Student: How can a small protein grip a surface that mixes greasy side chains, charged groups and exposed backbone, all of which must give up water to meet a partner? The target is an ArsR family transcriptional regulator from Pseudomonadota, and the design is a 72-residue minibinder.

Target: MLDRNTAAPSPSIETDQIVSIAKALAHPARIRIITFLLSKPGCIGGEIVDQVGLAQSTVSEHLRILKEAGLVTGTIDYPRICYSLDPSALAPIRDLIEAIAARPPEGEAPCCFTPEGCVPREPTR

Starting binder: GAKFEEEEGYKILEINSKDDTYTFKIDKDGFYQKEGKKYMFLPLTKEEFEKLVKYYIEENNLSEKLLELLIN

Modelled complex:
Amino acid sequence: MLDRNTAAPSPSIETDQIVSIAKALAHPARIRIITFLLSKPGCIGGEIVDQVGLAQSTVSEHLRILKEAGLVTGTIDYPRICYSLDPSALAPIRDLIEAIAARPPEGEAPCCFTPEGCVPREPTR
Amino acid sequence: GAKFEEEEGYKILEINSKDDTYTFKIDKDGFYQKEGKKYMFLPLTKEEFEKLVKYYIEENNLSEKLLELLIN
């Protein structure tokens, strides 16, 4: 009987990058900043502060955290600075989420280990 | 004209143009530009921030020493 619970490590998992991005996302204000930048790429800082509804110094600190994680970047468009997302920074966490969502159920039923071995789970509710 | 302010922990350069005022700040956490009455973090590298400030210095015929004071 084959042991199906022993698997080689997946080369598609970039754990450190995923953790870094997840930490940067783990704040409601930073999610609101990201959501706003999705709707208005290249917006100026005053628009971000108005939309988020927090003190300007607080928004600035969140932007610094997002920049350090690689999620936010700036472009100089004299006389303005345009704030935007760098979507490439999200690829590792997106790939993980998509892999979870696309998990193939066909061909392999989950099993439960018992003292007698691996017992397949019955296909019911 | 221009006004330079240096305190412990931060530096500020204000450039007064004929139409507008542009104010830049640097501290231990990064680079900022004044927007309205408050400063906003600029997600720029040091080189990009230097280019931005230098643009305004040159546009207003000011001394490049102002950039050196701010950055260094």

Tutor: It has to match that chemistry across the target's helices, strands and a loop. None of these binders has been made or assayed, so every structure and binding effect here is a prediction.

Student: What does serine in place of the binder's Leu42 do?

Tutor: This loop leucine rests against target Ile81. The mutation is predicted to impair binding, and no reliable bound arrangement emerges. Serine is probably too small and polar to cover the isoleucine, so leucine stays.

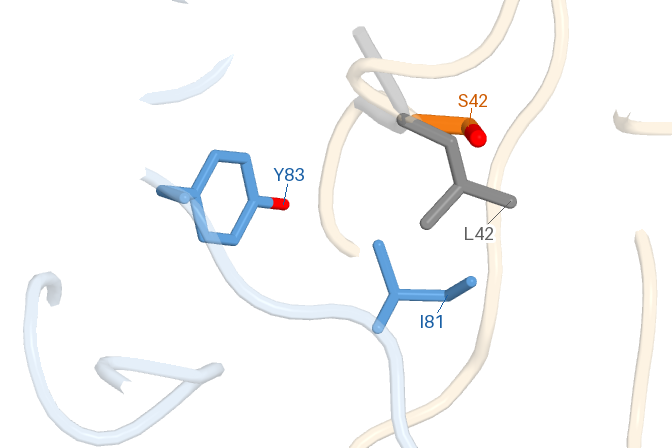
Serine (orange) in place of Leu42 (gray), with target Ile81 and Tyr83 in blue. Throughout, dashed lines are the polar contacts of just the one model drawn; some don't hold up in repeat predictions, and the text doesn't count them.

Student: And glutamate in place of Phe41?

Tutor: From the binder's fifth strand, Phe41 lies against target Ser60, Leu63, Arg64 and Lys67, while its backbone hydrogen-bonds to Ser60 and Tyr83. Glutamate is expected to hurt badly, leaving the binder's placement uncertain. The nearby positive charges apparently cannot compensate for losing the ring's broad nonpolar surface.

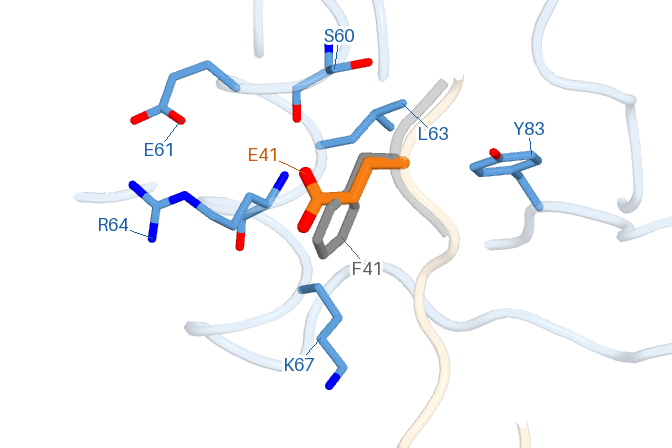
Glutamate in place of Phe41, overlaid on the earlier pose, near target Leu63, Arg64 and Lys67.

Student: What about leucine in place of Pro43?

Tutor: This loop proline nestles among target Lys67, Val72, Thr73, Gly74 and Tyr83, sharing a backbone hydrogen bond with Gly74. Leucine is predicted to impair binding severely, with no dependable complex. Proline's compact, rigid ring may hold the backbone where that bond can form.

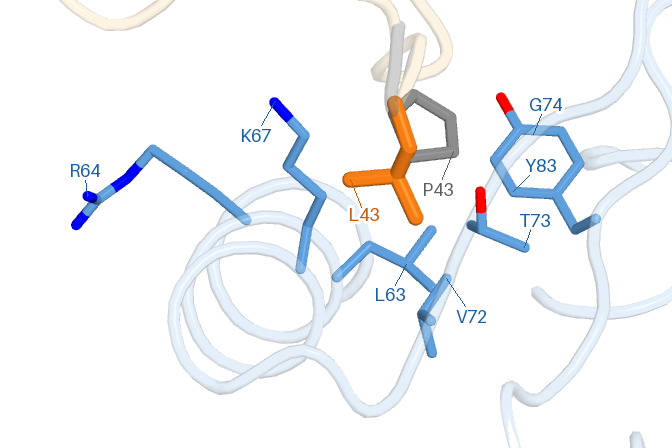
Leucine in place of Pro43, overlaid on the earlier pose, near target Val72, Gly74 and Tyr83.

Student: How does threonine in place of Leu52 fare?

Tutor: Leu52, in the binder's first helix, touches target Ile76, Tyr78 and Ile81. Predicted binding hardly changes, so the starting design stands. Threonine reaches only Ile81, but binder Glu48 picks up target Ile76, perhaps offsetting the loss.

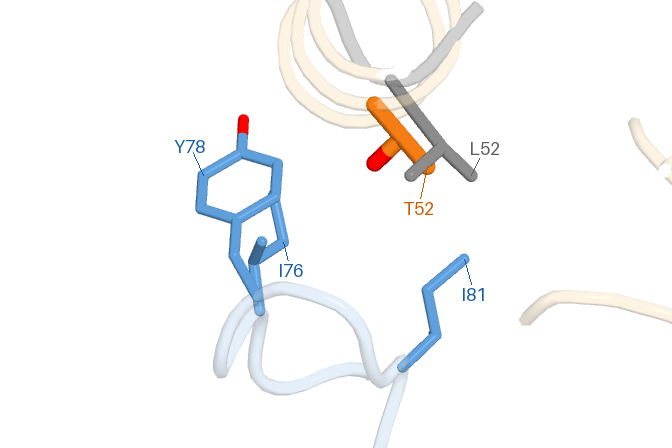
Threonine in place of Leu52, with target Ile76, Tyr78 and Ile81.

Student: What comes of histidine in place of Tyr56?

Tutor: On the same helix, Tyr56 leans on target Pro79 and hydrogen-bonds to its backbone. Histidine is predicted to improve binding and is carried forward. It keeps both interactions, while binder Tyr55 gains target Pro79 and binder Leu52 loses target Tyr78. The smaller ring may let the helix settle more comfortably.

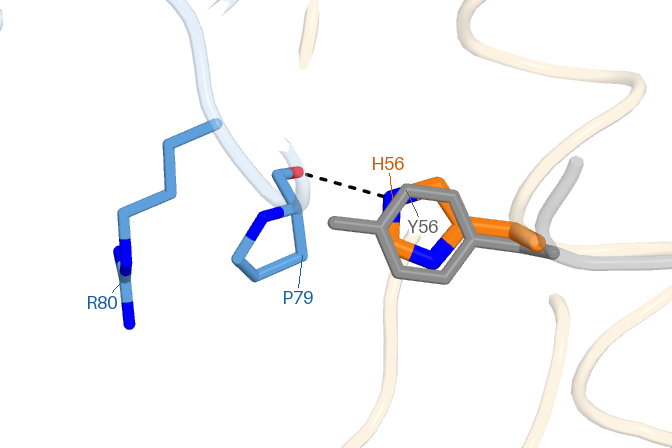
Histidine in place of Tyr56, with target Pro79 and Arg80.

Student: And glycine in place of Lys38?

Tutor: Lys38, in the fifth strand, touches target Gln56 and hydrogen-bonds to it through the binder's backbone. Glycine is expected to help greatly and joins His56 in the best design so far. Only the hydrogen bond remains, so added contact cannot explain the gain. Glycine might relieve backbone strain or crowding.

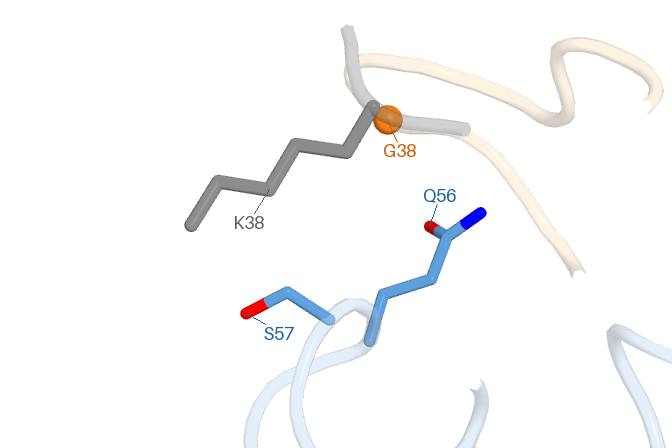
Glycine in place of Lys38, with target Gln56 and Ser57.

Student: This round puts phenylalanine in place of Met40. What follows?

Tutor: Met40, on that strand too, contacts target Gly45, Val49 and Gln56. Expected binding is about the same, and methionine stays. The ring adds target Val59, Ser60, Leu63 and Tyr83, but binder His56 loses its hydrogen bond to target Pro79. The effects may cancel.

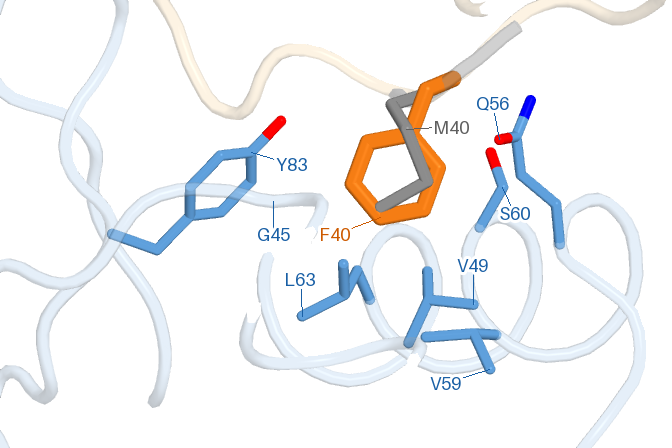
Phenylalanine in place of Met40, with target Val49, Val59, Leu63 and Tyr83.

Student: What about glutamate in place of Leu42?

Tutor: Leucine covers target Ile81, and this mutation is predicted to impair binding sharply. Glutamate touches target Ile81 and Tyr83, and binder Glu35 gains a salt bridge to target Arg80 but loses its bond to Gln56. Burying a charge is probably costly; together with serine, this suggests a nonpolar position.

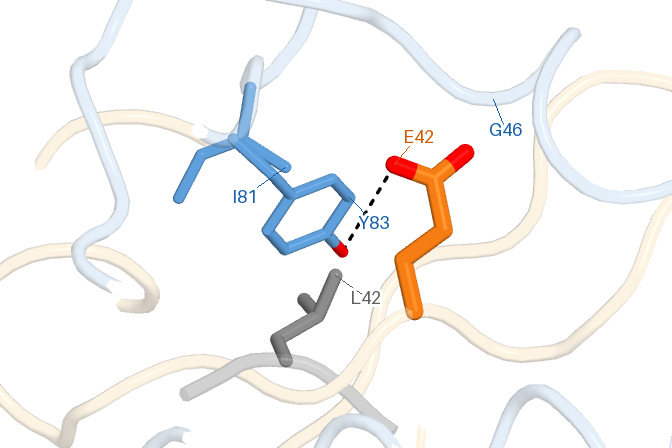
Glutamate in place of Leu42, with the old binder overlaid on the new pose, near target Ile81 and Tyr83.

Student: And isoleucine in place of Glu48?

Tutor: Glu48, in the first helix, only grazes target Ile76. Isoleucine is expected to hurt. It makes fuller contact with Ile76, but among other shifts, binder Pro43 and Leu44 lose target Ile81. The local gain may come at the loop's expense.

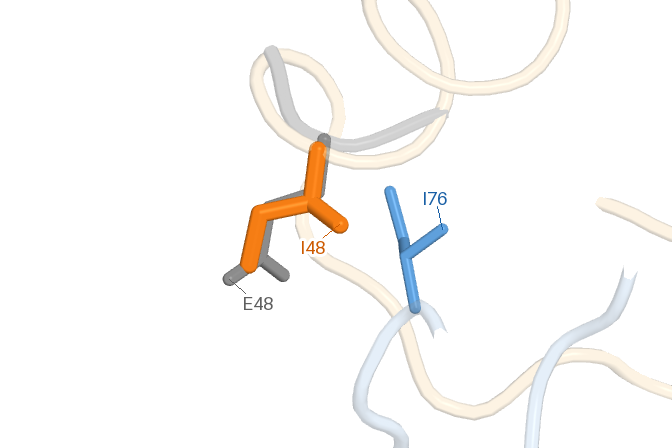
Isoleucine in place of Glu48, with target Ile76.

Student: What does glutamine in place of Asp29 do?

Tutor: This loop aspartate sits against target Arg64. Predicted binding is essentially unchanged, so aspartate remains. Glutamine makes the same contact, suggesting that the negative charge contributes little.

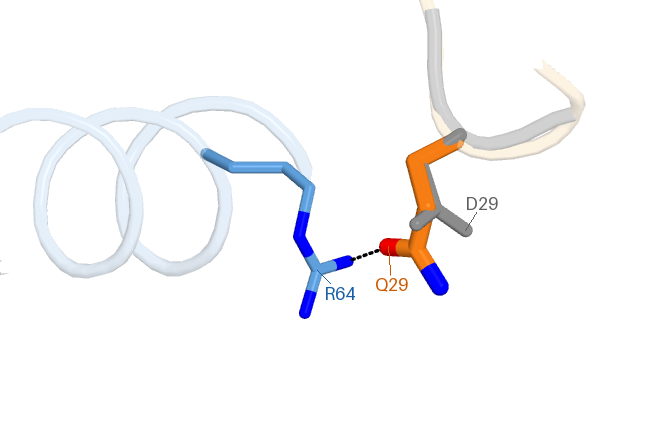
Glutamine in place of Asp29, with target Arg64.

Student: How about phenylalanine in place of Leu52?

Tutor: Leu52 now touches target Ile76 and Tyr78. Phenylalanine is expected neither to help nor to hurt, and is not kept. It extends to target Pro79, Arg80 and Ile81 as well, so there seems to be room here but little reward for filling it.

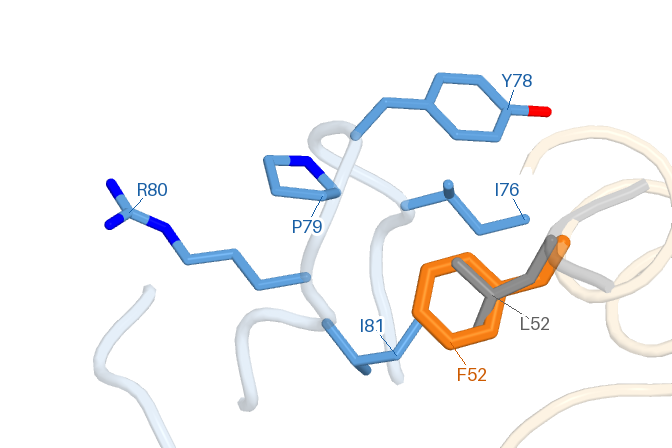
Phenylalanine in place of Leu52, with target Ile76, Tyr78, Pro79, Arg80 and Ile81.

Student: And glutamine in place of Lys51?

Tutor: This helix lysine just brushes target Ile76 and Tyr78. Predicted binding holds level, and lysine stays. Glutamine is equally peripheral, which probably explains the indifference.

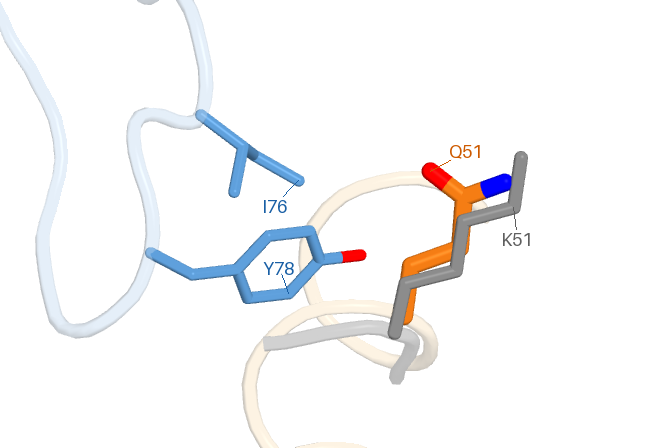
Glutamine in place of Lys51, with target Ile76 and Tyr78.

Student: What happens with tryptophan in place of Pro43?

Tutor: Proline now meets target Lys67, Val72, Thr73, Ile81 and Tyr83, and still bonds to Gly74. Tryptophan is expected to hurt severely, and the binder cannot be placed reliably. As with leucine, a larger residue lacking proline's backbone constraint seems a poor fit.

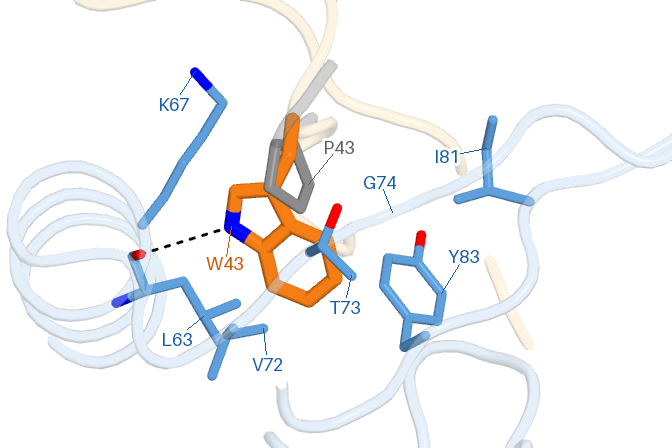
Tryptophan in place of Pro43, with target Lys67, Val72, Gly74 and Tyr83.

Student: And arginine in place of Leu52?

Tutor: Leucine lies against target Ile76 and Tyr78. Arginine is predicted to impair binding greatly, with no trustworthy arrangement to inspect. Since threonine and phenylalanine are tolerated, a long, charged side chain on this nonpolar patch is the likely problem.

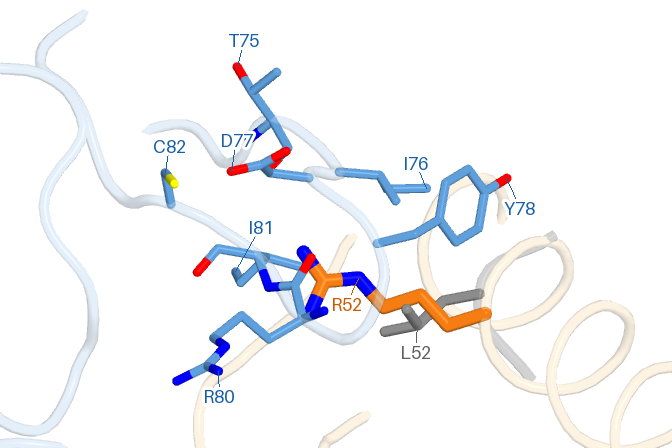
Arginine in place of Leu52, overlaid on the earlier pose, near target Ile76, Tyr78 and Ile81.

Student: This round has arginine in place of Glu35. How does it fare?

Tutor: Glu35, in the fourth strand, uses its backbone to hydrogen-bond to target Gln56. Expected binding is much the same, so glutamate stays. Arginine keeps that bond, adds another bond and packing with Gln56, and forms a salt bridge with target Asp50. Binder Gly38 loses its own bond to Gln56, however, possibly evening the trade.

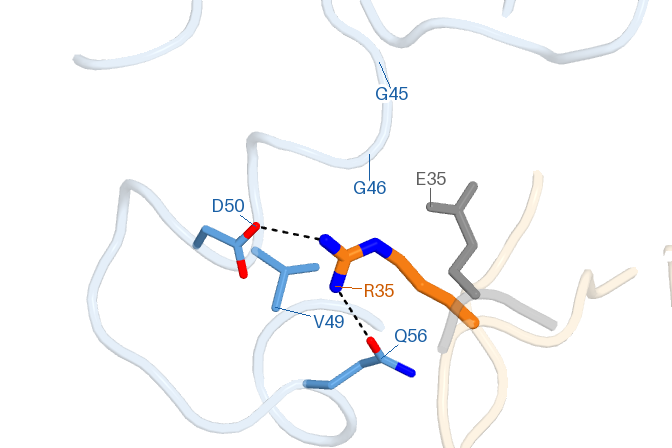
Arginine in place of Glu35, with target Asp50 and Gln56.

Student: What about isoleucine in place of Tyr55?

Tutor: Tyr55, in the first helix, contacts target Tyr78 and Pro79. Isoleucine is predicted to improve binding and enters the best design so far. It touches only Tyr78, but binder Gln33 now bonds to the backbone of target Pro79 and meets Arg80, while binder Lys51 reaches target Ile76. Less bulk may let these other residues approach.

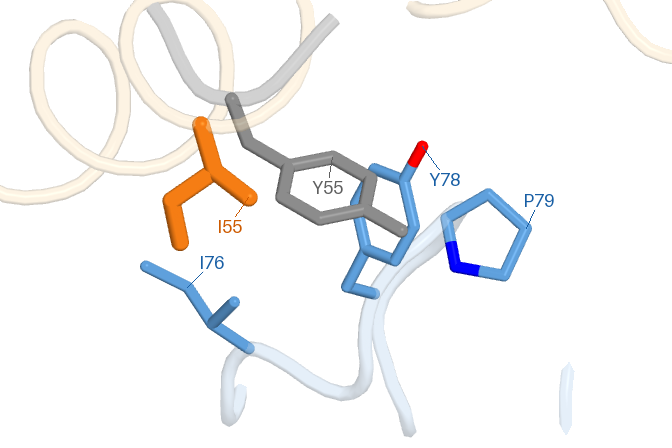
Isoleucine in place of Tyr55, with target Ile76, Tyr78 and Pro79.

Student: And tryptophan in place of Met40?

Tutor: Methionine still rests on target Gly45, Val49 and Gln56. Tryptophan is expected to hurt a great deal. It adds target Val59, Ser60 and Leu63, but binder Gln33, Glu35 and Phe41 lose interactions with target Arg80, Gly46 and Ser60, respectively. A space that accepts phenylalanine may be too tight for the double ring.

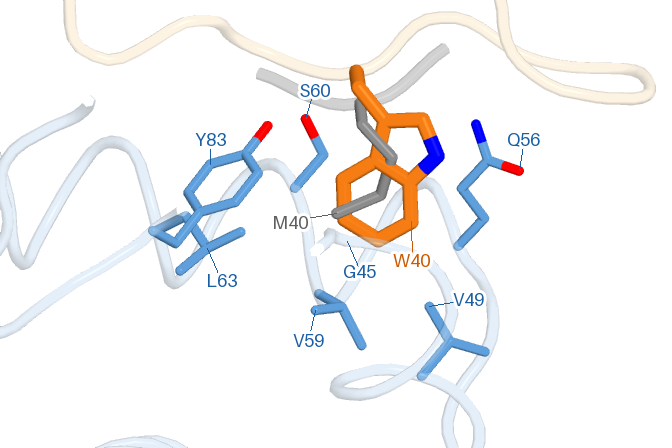
Tryptophan in place of Met40, with target Val49, Val59, Ser60 and Leu63.

Student: What does glutamate in place of Tyr39 do?

Tutor: Tyr39, in the fifth strand, makes only glancing contact with target Gln56 and Ser60. The mutation is predicted to impair binding strongly. Glutamate lies near target Asp50, and binder Glu35 and Gly38 lose their hydrogen bonds to the target. Repulsion between the acids plausibly displaces these strands.

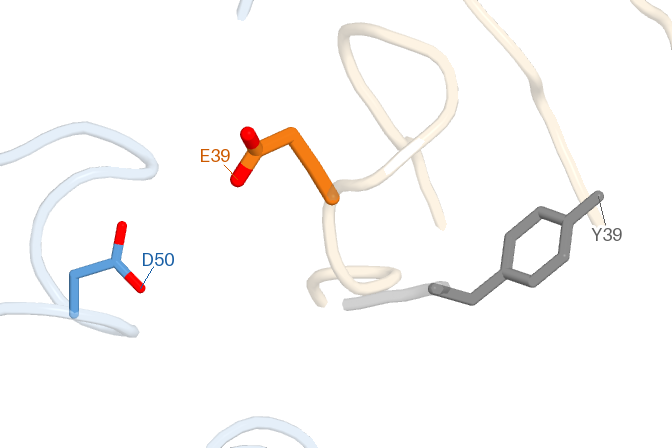
Glutamate in place of Tyr39, with the old binder overlaid on the new pose, near target Asp50.

Student: And glutamine in place of Glu35?

Tutor: Glu35 now hydrogen-bonds to the backbone of target Gly46, besides its bond to Gln56. Glutamine is expected to hurt. The Gly46 bond disappears, and binder Gln33 lets go of target Pro79 and Arg80. A carboxylate may be the better partner for that backbone. Arginine's neutral outcome comes from a design without the Gly46 bond to lose.

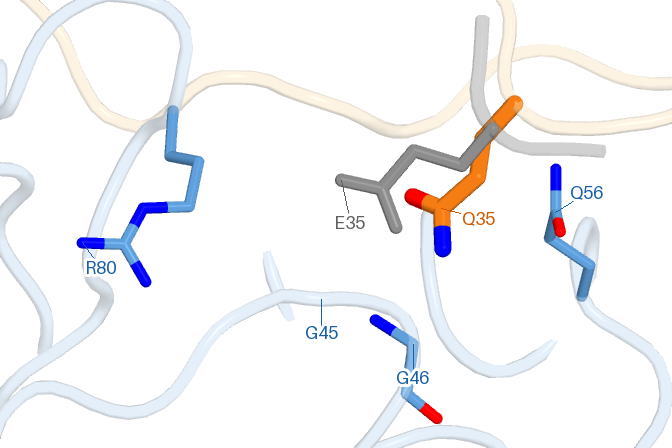
Glutamine in place of Glu35, with target Gly46, Gln56 and Arg80.

Student: Which design is best overall?

Tutor: The one carrying Gly38, Ile55 and His56. Together these mutations are predicted to improve binding greatly over the start, and the interface is modelled with confidence.

Its sequence is: GAKFEEEEGYKILEINSKDDTYTFKIDKDGFYQKEGKGYMFLPLTKEEFEKLVKIHIEENNLSEKLLELLIN

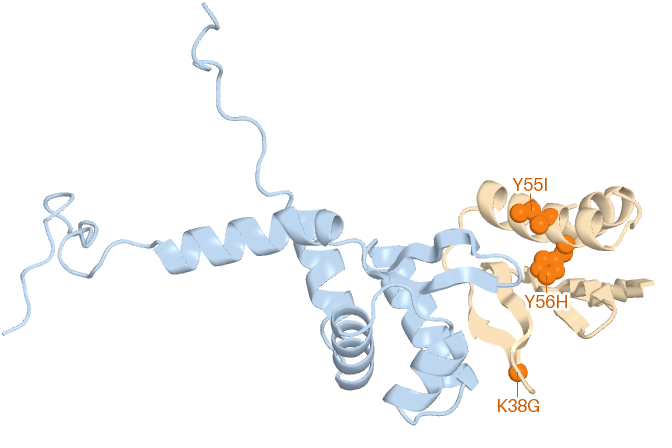
The final complex, with the target pale blue, the binder pale orange and the side chains changed from the start as orange spheres.

Student: So what does this target want from a binder?

Tutor: The predictions favor a nonpolar core running from binder position 40 to 43. Methionine or phenylalanine suits 40, beside target Val49. Phenylalanine at 41 covers the target helix around Leu63, leucine at 42 covers target Ile81, and proline at 43 pairs its backbone with target Gly74.

Around that core, they favor smaller side chains at three binder positions: glycine at 38 beside target Gln56, isoleucine at 55 against target Tyr78, and histidine at 56 bonding to target Pro79. Binder Gln33 and Glu35 supply further hydrogen bonds to the target's backbone, and position 52 accepts uncharged residues of varied size.

They disfavor glutamate at binder positions 39, 41 and 42, serine at 42, arginine at 52, isoleucine at 48, tryptophan at 40 and bulky replacements for Pro43. Extra contact at one position is a poor guide to predicted binding, because it often comes with losses elsewhere in the interface.